Editing a nanobody against the sulfoxide reductase subunit YedY

The surface this nanobody covered on bacterial YedY, a sulfoxide reductase catalytic subunit, combined a loop near the N-terminus, a short helix with its flanking residues, and a neighbouring turn. It offered several aromatic rings with arginines close by.

Target sequence: MHKLTKLNTPIFWAEGHPGSLKRENWQIEVSGSCEKPGIFTWENLLALPQKEVKGRLTSVTRWSVEGFWQGIPLSKILQAVAVKENCRYIRFWSINKIYDTSIPIEIANKEKSLLAYSFDGELLTEDYGGPIRAFIPYLWGYKSAKSVVAIELMDYYVPGFWEKRGYTDSGEIEAGPCRDLNDGGKIKYIPDGEVLKFN

Starting nanobody: EVQLVESGGGLVQAGESLRLSCAASGSIGSIIMMGWYRQPPGKQREGVAAIFVDDYTLYAESVKGRFAISKANAKNTVYLQMNSLRPEDTAVYYCKVLDRGFDYWGQGTQVTVSS

A model of the two together, with the target as the first chain:
């Protein structure tokens, strides 16, 4: 049983479900405001620098889960494609090519922002956004797109799947009650912004 | 606050159909998504189908082509039409409503599909 499953992490995939798609065949296309657009094969991705961060995925529906996420810093993706100075936003597309979401380039360059493939030493399953997902602990979980297949680099903002349906464009975490899945779902209070500790 | 009432569960034979209903009441006005989840015996709760405020729909692969989700906005009600039922569809089915900032769950309704 995957560690996220043991923590009773909710399963919902507006992003589509990759099914039995093998990791070694996974590709991410990067395009837009960059000098070196192209396709990262799974092998290409794993040749980039890897990082482990301790971070919390926090849902706008008021649950959160913390652990050690391993992946590729988004800043290293941006460097590899030679992102242009005019790039303001990064847009993730999930496997169904219907789910998308965009974040400011400044957030993508932050230390904990990853294309993540592992949680607490276990590869992400398809239910949790495997083989690889965005992990943006600074913002609501809908910014952490599951099963990413494309990244667009843009000089303007585009509202994505959830934003068009009523969630904020910024995805900024708002203070209030939140179920801590690392503590049996006990309700605790989170501050505005990245959840580093409970109030 | 939103309150959810599920109905329509029961015992059926394989190949038959059932229709589940979930009526939402209370402070209704910000519903983004209505959906159905299920928990098979001894398994984790899993998503089945969802319908969004803009009528976009999603289905689990295991139910595509057999199940259809719909809603009646005037009644704040979501439906799940379950056709060609199989023993593996046996589960407690839960209604979920996604409001801005919170999710609400029904108490669940049992669906049992016998050989």
């Amino acid at each position: 049983m995957h560690k996220l499953t043991k923590l009773n992490t909710p399963i919902f995939w507006a992003e589509g479900h990759p099914g039995s798609l093998k990791r070694e065949n996974w590709q991410i296309e990067v395009s837009g405001s960059c000098e070196k657009p192209g396709i990262f094969t799974w092998e290409n991705l794993l040749a980039l620098p890897q990082k482990e961060v301790k971070g919390r995925l926090t849902s706008v529906t008021r649950w959160s889960v913390e652990g050690f996420w391993q992946g590729i810093p988004l800043s290293k993706i941006l460097q590899a494609v030679a992102v242009k100075e005019n790039c303001r936003y990064i847009r993730f597309w999930s496997i169904n090519k219907i789910y998308d979401t965009s974040i400011p380039i400044e957030i993508a360059n932050k230390e904990k922002s990853l294309l993540a493939y592992s949680f607490d030493g276990e590869l992400l399953t398809e239910d949790y956004g495997g083989p690889i997902r965005a992990f943006i602990p600074y913002l609501w979980g809908y910014k952490s797109a599951k099963s990413v297949v494309a990244i667009e680099l843009m000089d303007y903002y585009v509202p994505g799947f959830w934003e068009k349906r009523g969630y904020t464009d910024s995805g900024e975490i708002e203070a209030g009650p939140c179920r801590d899945l690392n503590d049996g779902g006990k309700i605790k209070y989170i501050p505005d912004g990245e959840v580093l500790k409970f109030n | 606050e939103v309150q959810l009432v599920e109905s329509g569960g029961g015992l059926v034979q394989a190949g038959e159909s059932l229709r589940l209903s979930c009526a939402a009441s209370g402070s209704i006005g910000s519903i983004i998504m209505m959906g159905w989840y299920r928990q098979p015996p001894g398994k984790q709760r899993e998503g089945v189908a969802a319908i969004f405020v803009d009528d976009y729909t999603l289905y689990a692969e295991s139910v595509k082509g057999r199940f259809a989700i719909s809603k009646a906005n005037a009644k704040n009600t979501v439906y799940l039409q379950m056709n060609s039922l199989r023993p593996e569809d046996t589960a407690v089915y839960y209604c979920k409503v996604l409001d801005r900032g919170f999710d609400y769950w029904g108490q669940g309704t049992q669906v049992t599909v016998s050989s």

Numbering runs sequentially along each chain, not by an antibody scheme. All structures and outcomes here were computed from predicted interfaces, not measured.

At the start, the binder's CDR1 and CDR2 lay against the target's Phe12 and its Phe161 to Tyr167 stretch, while CDR3 reached the target's Thr61 and Arg62. Each trial edited the best binder so far, called the reference.

In trial 1, D54E+L58W was predicted to render the binder far less potent at binding YedY. In CDR2, Asp54 had formed a salt bridge with the target's Arg165, and Leu58 had rested on the target's Ala14. The variant had no reliable pose. Glutamate keeps the charge but reaches farther, and tryptophan is much bulkier, so either might have fitted poorly.

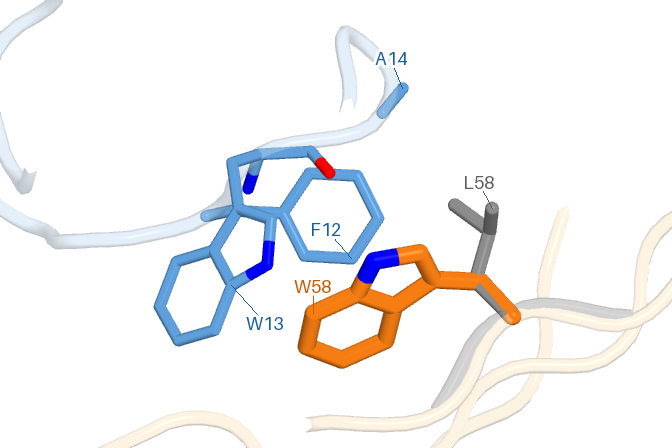
L58W laid onto the reference pose near Phe12, Trp13 and Ala14, with the old side chain gray, the new one orange and target residues blue. Only one of the repeated predictions is pictured each time, with dashes for its possible hydrogen bonds; only those that persist from model to model count as bonds in the text.

In trial 2, S30R+G101Y was predicted to enhance affinity over the reference. Position 30 in CDR1 made no steady contact before or after. In CDR3, Tyr101 only grazed the target's Val60 to Arg62, as glycine had, and brushed its Glu174 instead of Tyr167. The target's Phe12 traded the binder's Met33 and Phe52 for Leu58. These contacts did not explain the gain, but both edits were carried forward.

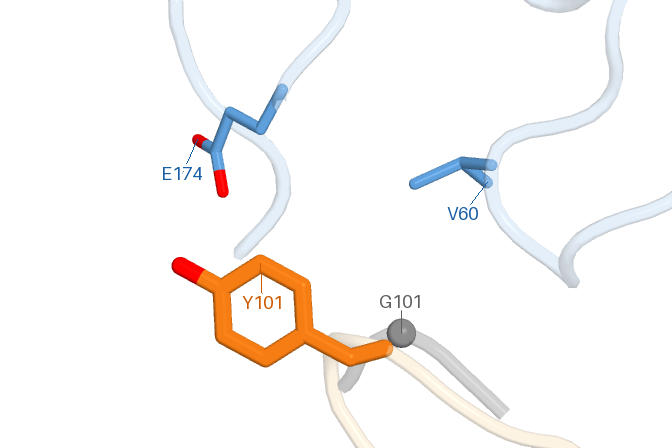
G101Y beside the target's Val60 and Glu174.

The I32Y+D54Y+R100T variant of trial 3 was dropped, with far weaker predicted binding. The binder's Ile32 had nestled against the target's Trp162 and Arg165 to Tyr167, while its Arg100 hydrogen-bonded to the target's Gly166 backbone. No dependable pose emerged. Tyr54 could not supply the salt bridge, though crowding at 32 or the shorter Thr100 might also have mattered.

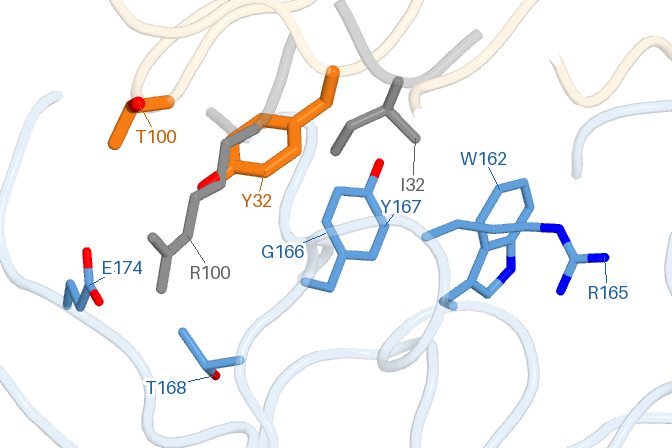
I32Y and R100T near the target's Trp162, Arg165, Gly166 and Tyr167.

With V53I+D54K in trial 4, the binder was modelled to grip the target far worse. Both original CDR2 residues had leaned on the target's Arg165, and the variant could not be placed with confidence. Isoleucine adds just one carbon, whereas lysine puts a positive charge beside an arginine, making the charge reversal the likelier culprit.

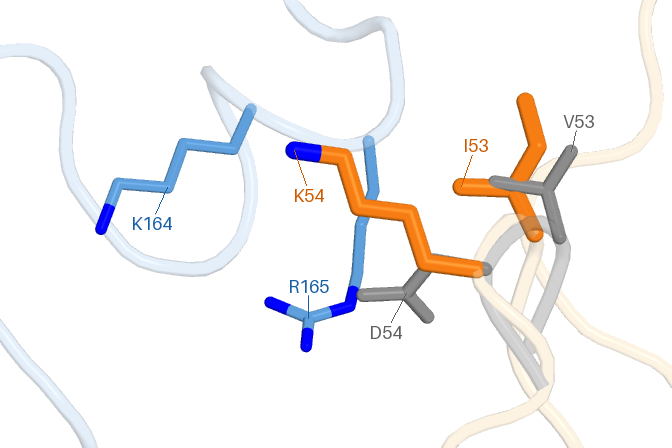
V53I and D54K laid onto the reference pose by the target's Lys164 and Arg165.

Carrying A50T+D54N+Y56H in trial 5, the predicted complex appeared far less stable than the reference. The binder's Ala50 had touched the target's Phe12, and its Tyr56 the target's Phe161. The pose became uncertain. Asparagine keeps aspartate's shape without its charge, which suggested that charge mattered, but the other edits also altered aromatic contacts.

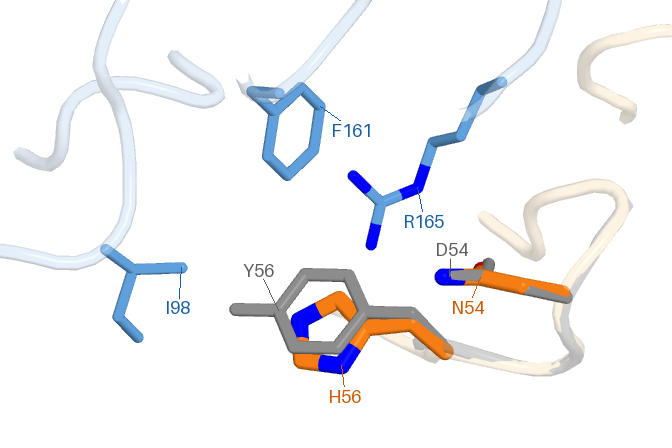
Y56H and D54N laid onto the reference pose by the target's Ile98, Phe161 and Arg165.

In trial 6, D54E+L58Y was expected to make the binder far less potent, again without a trustworthy pose. Tyrosine replaced a leucine that lay against the target's Phe12 and Ala14. As in trial 1, a longer acid at 54 came with an aromatic ring at 58, so their effects could not be separated.

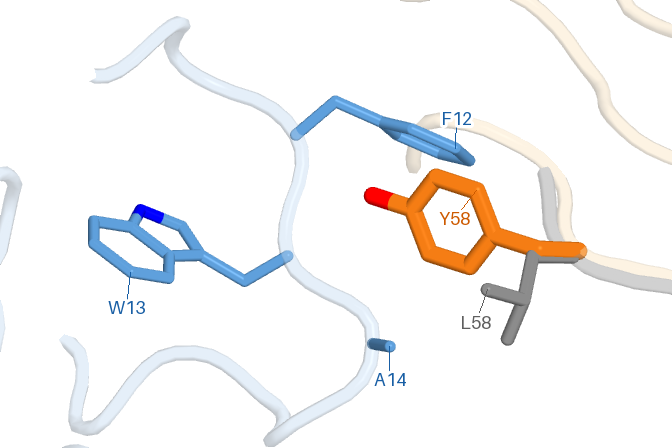
L58Y laid onto the reference pose by the target's Phe12, Trp13 and Ala14.

In trial 7, I32W+Y101N was predicted to reduce affinity. Trp32 kept isoleucine's contacts with the target's Trp162, Gly166 and Tyr167 but lost Arg165, and Asn101 remained peripheral. The pose shifted: the binder's Ala50 and Leu58 moved from the target's Phe12 to Trp13, and its Phe52 left the target's Arg165. The large indole may have pushed the binder out of register.

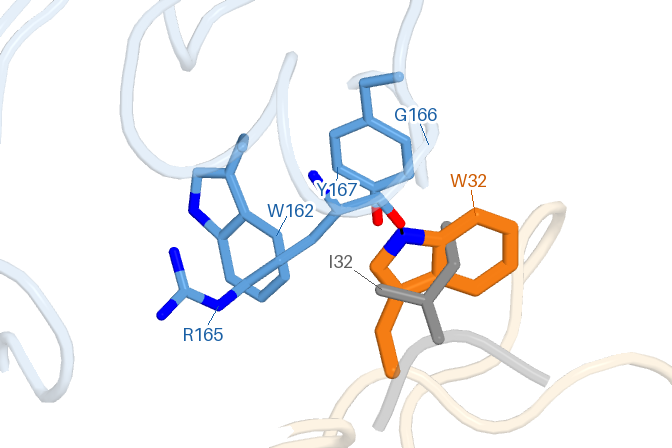
I32W among the target's Trp162, Arg165, Gly166 and Tyr167.

The Y101H+D103E variant of trial 8 was a keeper, predicted to bind better. His101 stayed at the margin. In CDR3, Asp103 had only brushed the target's Thr61, but Glu103 packed against it and formed a salt bridge with the target's Arg179, probably thanks to its extra methylene. The binder's framework also gained contacts, Gln44 with the target's Tyr128 and Ala60 with its Trp13. Both edits entered the reference.

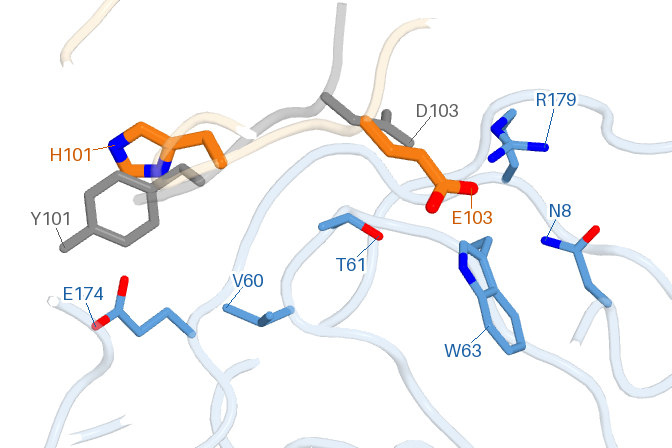
Y101H and D103E near the target's Val60, Thr61, Trp63 and Arg179.

With L58D+L98M in trial 9, the predicted grip was about the same. Asp58 still lay on the target's Trp13 and replaced leucine's packing on Ala14 with a hydrogen bond to that residue's backbone. In CDR3, Met98 added the target's Thr61 and Tyr167 to leucine's contact with Trp162. The extra contacts brought no net benefit, and the reference stayed.

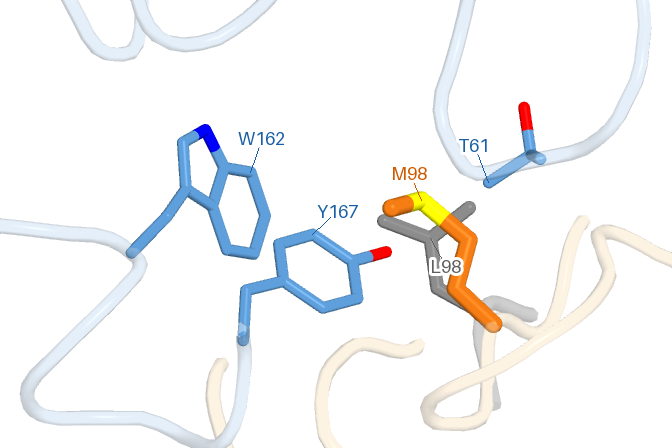
L98M beside the target's Thr61, Trp162 and Tyr167.

Carrying M33I+E103D in trial 10, the modelled complex appeared far less stable. In CDR1, Ile33 sat more closely on the target's Phe12 than methionine had, but Asp103 lost the packing on the target's Thr61 and the bridge to Arg179. CDR2 also shed contacts with the target's Arg165 and Ala14. Together with trial 8, this suggested that aspartate was too short, although Ile33 might have contributed.

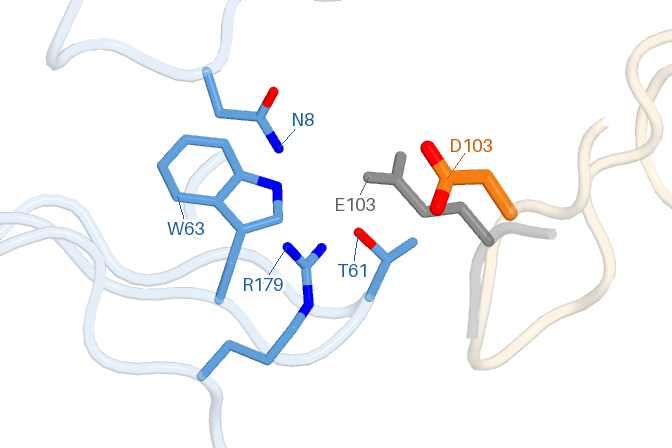
E103D near the target's Thr61, Trp63 and Arg179.

In trial 11, M33W+L58F+R100L was predicted to leave the binder less potent. Trp33 met the target's Trp162 instead of grazing Phe12, and Phe58 kept the target's Trp13 but lost Ala14. Leu100 settled on the target's Gly166 and Tyr167, which arginine had by then only skimmed. The binder's Glu103 lost its salt bridge, perhaps because the larger rings disturbed the fit.

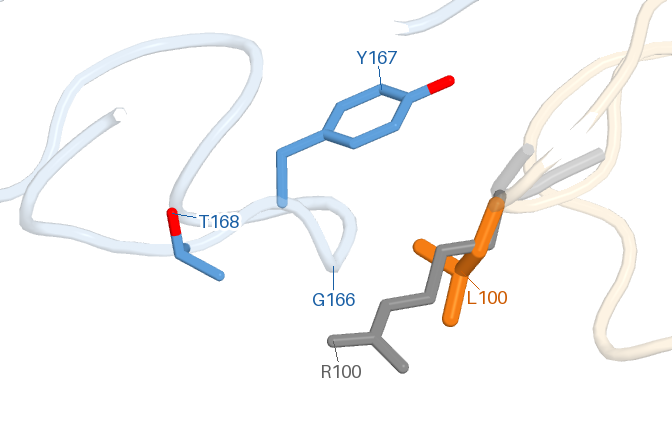
R100L beside the target's Gly166, Tyr167 and Thr168.

In trial 12, F52L+L98A+R100L was predicted to enhance affinity. Leu52 retained phenylalanine's contacts with the target's Phe161, Trp162 and Arg165. Ala98 gave up the target's Trp162, while Leu100 again covered its Gly166 and Tyr167. In the binder's framework, Tyr37 gained a hydrogen bond to the target's Ile11 backbone, and Gln44 switched from the target's Tyr128 to Thr5. Smaller side chains may have allowed closer seating, though no edit was isolated. All three were carried forward.

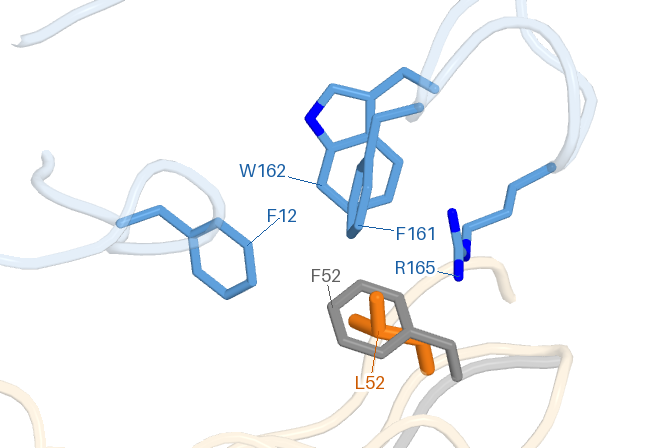
F52L among the target's Phe12, Phe161, Trp162 and Arg165.

The D54F+D99S+E103Y variant of trial 13 was discarded, with far worse predicted binding. The binder's Asp99 had made a backbone hydrogen bond to the target's Tyr167, and its Glu103 now hydrogen-bonded to the target's Thr61 and Trp63 besides pairing with Arg179. No credible pose remained, plausibly because neutral rings replaced both salt-bridging acids.

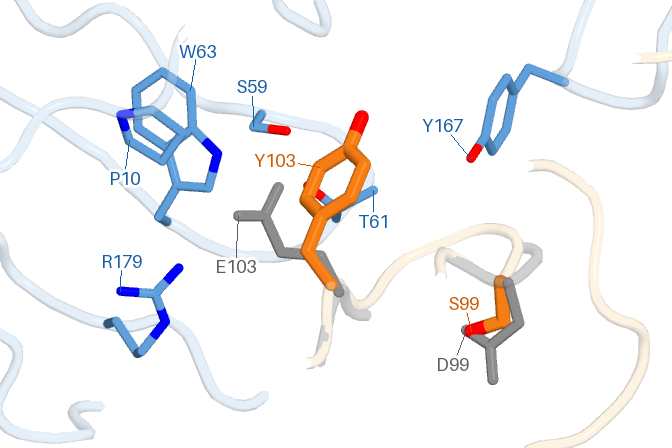
E103Y and D99S laid onto the reference pose by the target's Thr61, Trp63, Tyr167 and Arg179.

With D54E+D99S+F102Y in trial 14, the computed grip was far worse and the pose unresolved. In CDR3, Phe102 had packed against the target's Arg62 and Pro177, and tyrosine added a hydroxyl there. D54E had now fared badly without any change at 58, strengthening the suspicion that the acid's length mattered, though it still had companions.

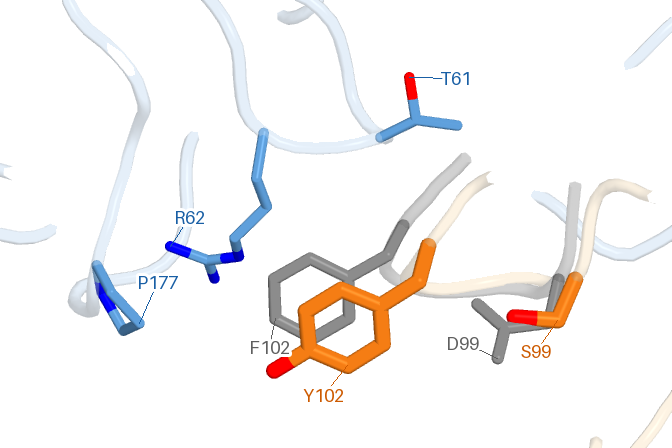
F102Y and D99S near the target's Thr61, Arg62 and Pro177.

Carrying M33V+L58R+D99T in trial 15, the predicted complex appeared less stable. Val33 touched the target's Trp162 instead of Phe12, and Arg58 made only glancing contacts where leucine had covered the target's Phe12 and Ala14. Thr99 kept the backbone hydrogen bond, which needs no particular side chain. Uncovering the target's Phe12 may have been costly, and the framework hydrogen bonds to its Ile11 and Thr5 also vanished.

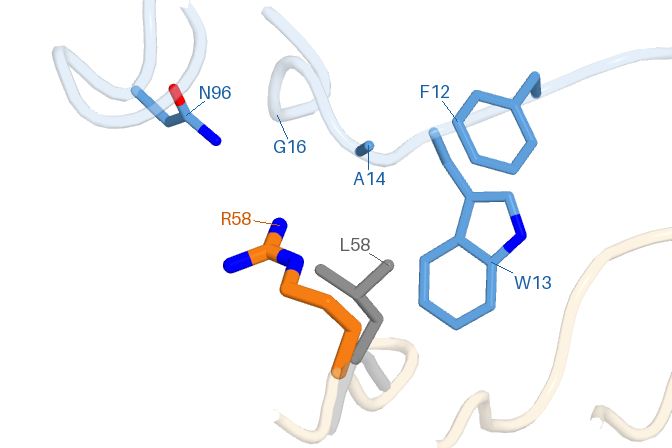
L58R near the target's Phe12, Trp13, Ala14, Gly16 and Asn96.

In trial 16, M33A+Y56R+F102W was predicted to render the binder far less potent. The old side chains had packed on the target's Phe12, Phe161 and Arg62 with Pro177, respectively. Even with both salt-bridging acids retained, no convincing pose was found. Lost nonpolar surface at 33, added charge at 56 or bulk at 102 could each have been responsible.

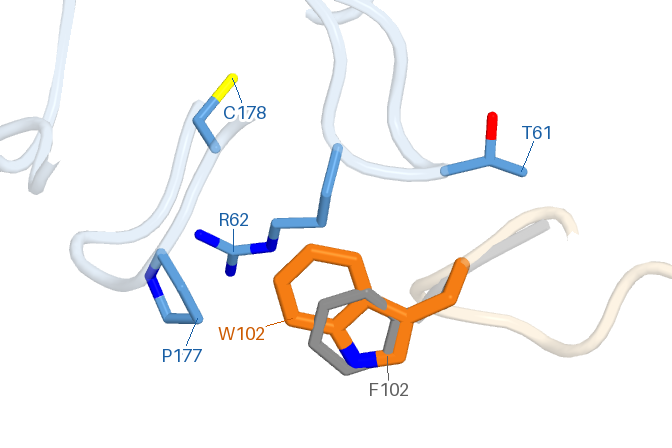
F102W laid onto the reference pose by the target's Thr61, Arg62, Pro177 and Cys178.

In trial 17, I32M+L52M+E103I was predicted to reduce affinity sharply. Met32 left the target's Trp162 for Arg165 and Gly166, while Met52 kept only Trp162. Ile103 still touched the target's Thr61 but lost glutamate's hydrogen bonds and salt bridge. A hydrocarbon cannot replace that polar network, which probably accounted for part of the decline.

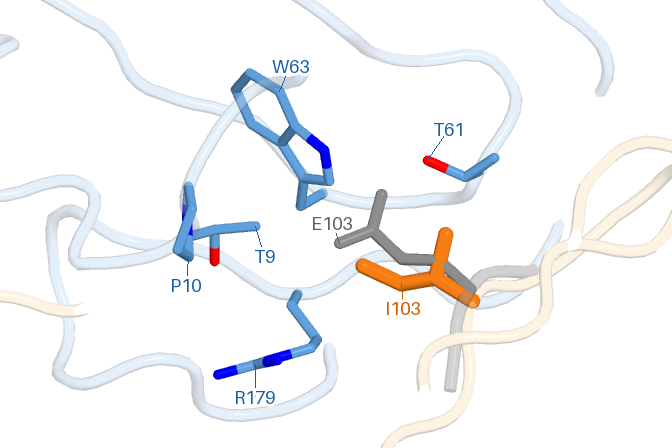
E103I near the target's Pro10, Thr61, Trp63 and Arg179.

The best design overall came from trial 12 and was predicted to bind far better than the start, with a confidently modelled interface. It carried S30R+F52L+L98A+R100L+G101H+D103E.

Final nanobody: EVQLVESGGGLVQAGESLRLSCAASGSIGRIIMMGWYRQPPGKQREGVAAILVDDYTLYAESVKGRFAISKANAKNTVYLQMNSLRPEDTAVYYCKVADLHFEYWGQGTQVTVSS

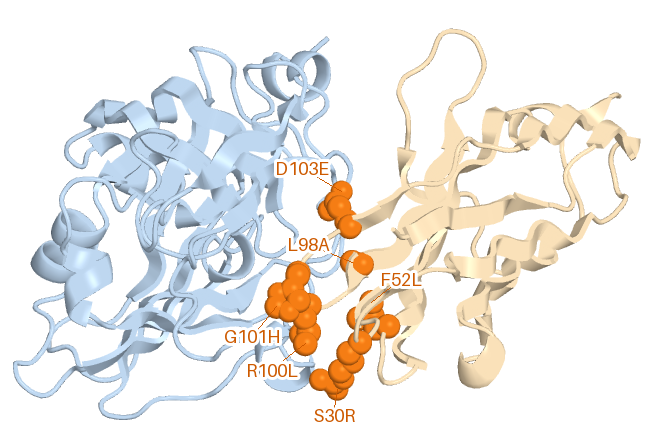
The whole final complex, with the target pale blue, the binder pale orange and side chains that differ from the start as orange spheres.

The predictions favored a binder with an acid facing each of two target arginines: aspartate at 54 for Arg165, and the longer glutamate at 103 for Arg179, Thr61 and Trp63. Every variant that replaced Asp54 lost its pose, and every replacement of Glu103 fared far worse, though always alongside other edits.

Between these anchors, the predictions favored moderately sized nonpolar side chains. The binder's Ile32, Leu52 and Leu100 covered the target's Phe161 to Tyr167 stretch, and its Met33, Ala50 and Leu58 surrounded the target's Phe12. The binder's Tyr56 and Phe102 supplied aromatic packing, while Tyr37 and Gln44 added framework hydrogen bonds. Alanine sufficed at 98, and positions 30 and 101 made little direct contact. On this evidence, the things to avoid were large rings at 32, 33 or 58, positive charge in CDR2, and changes to the length or charge of either acid.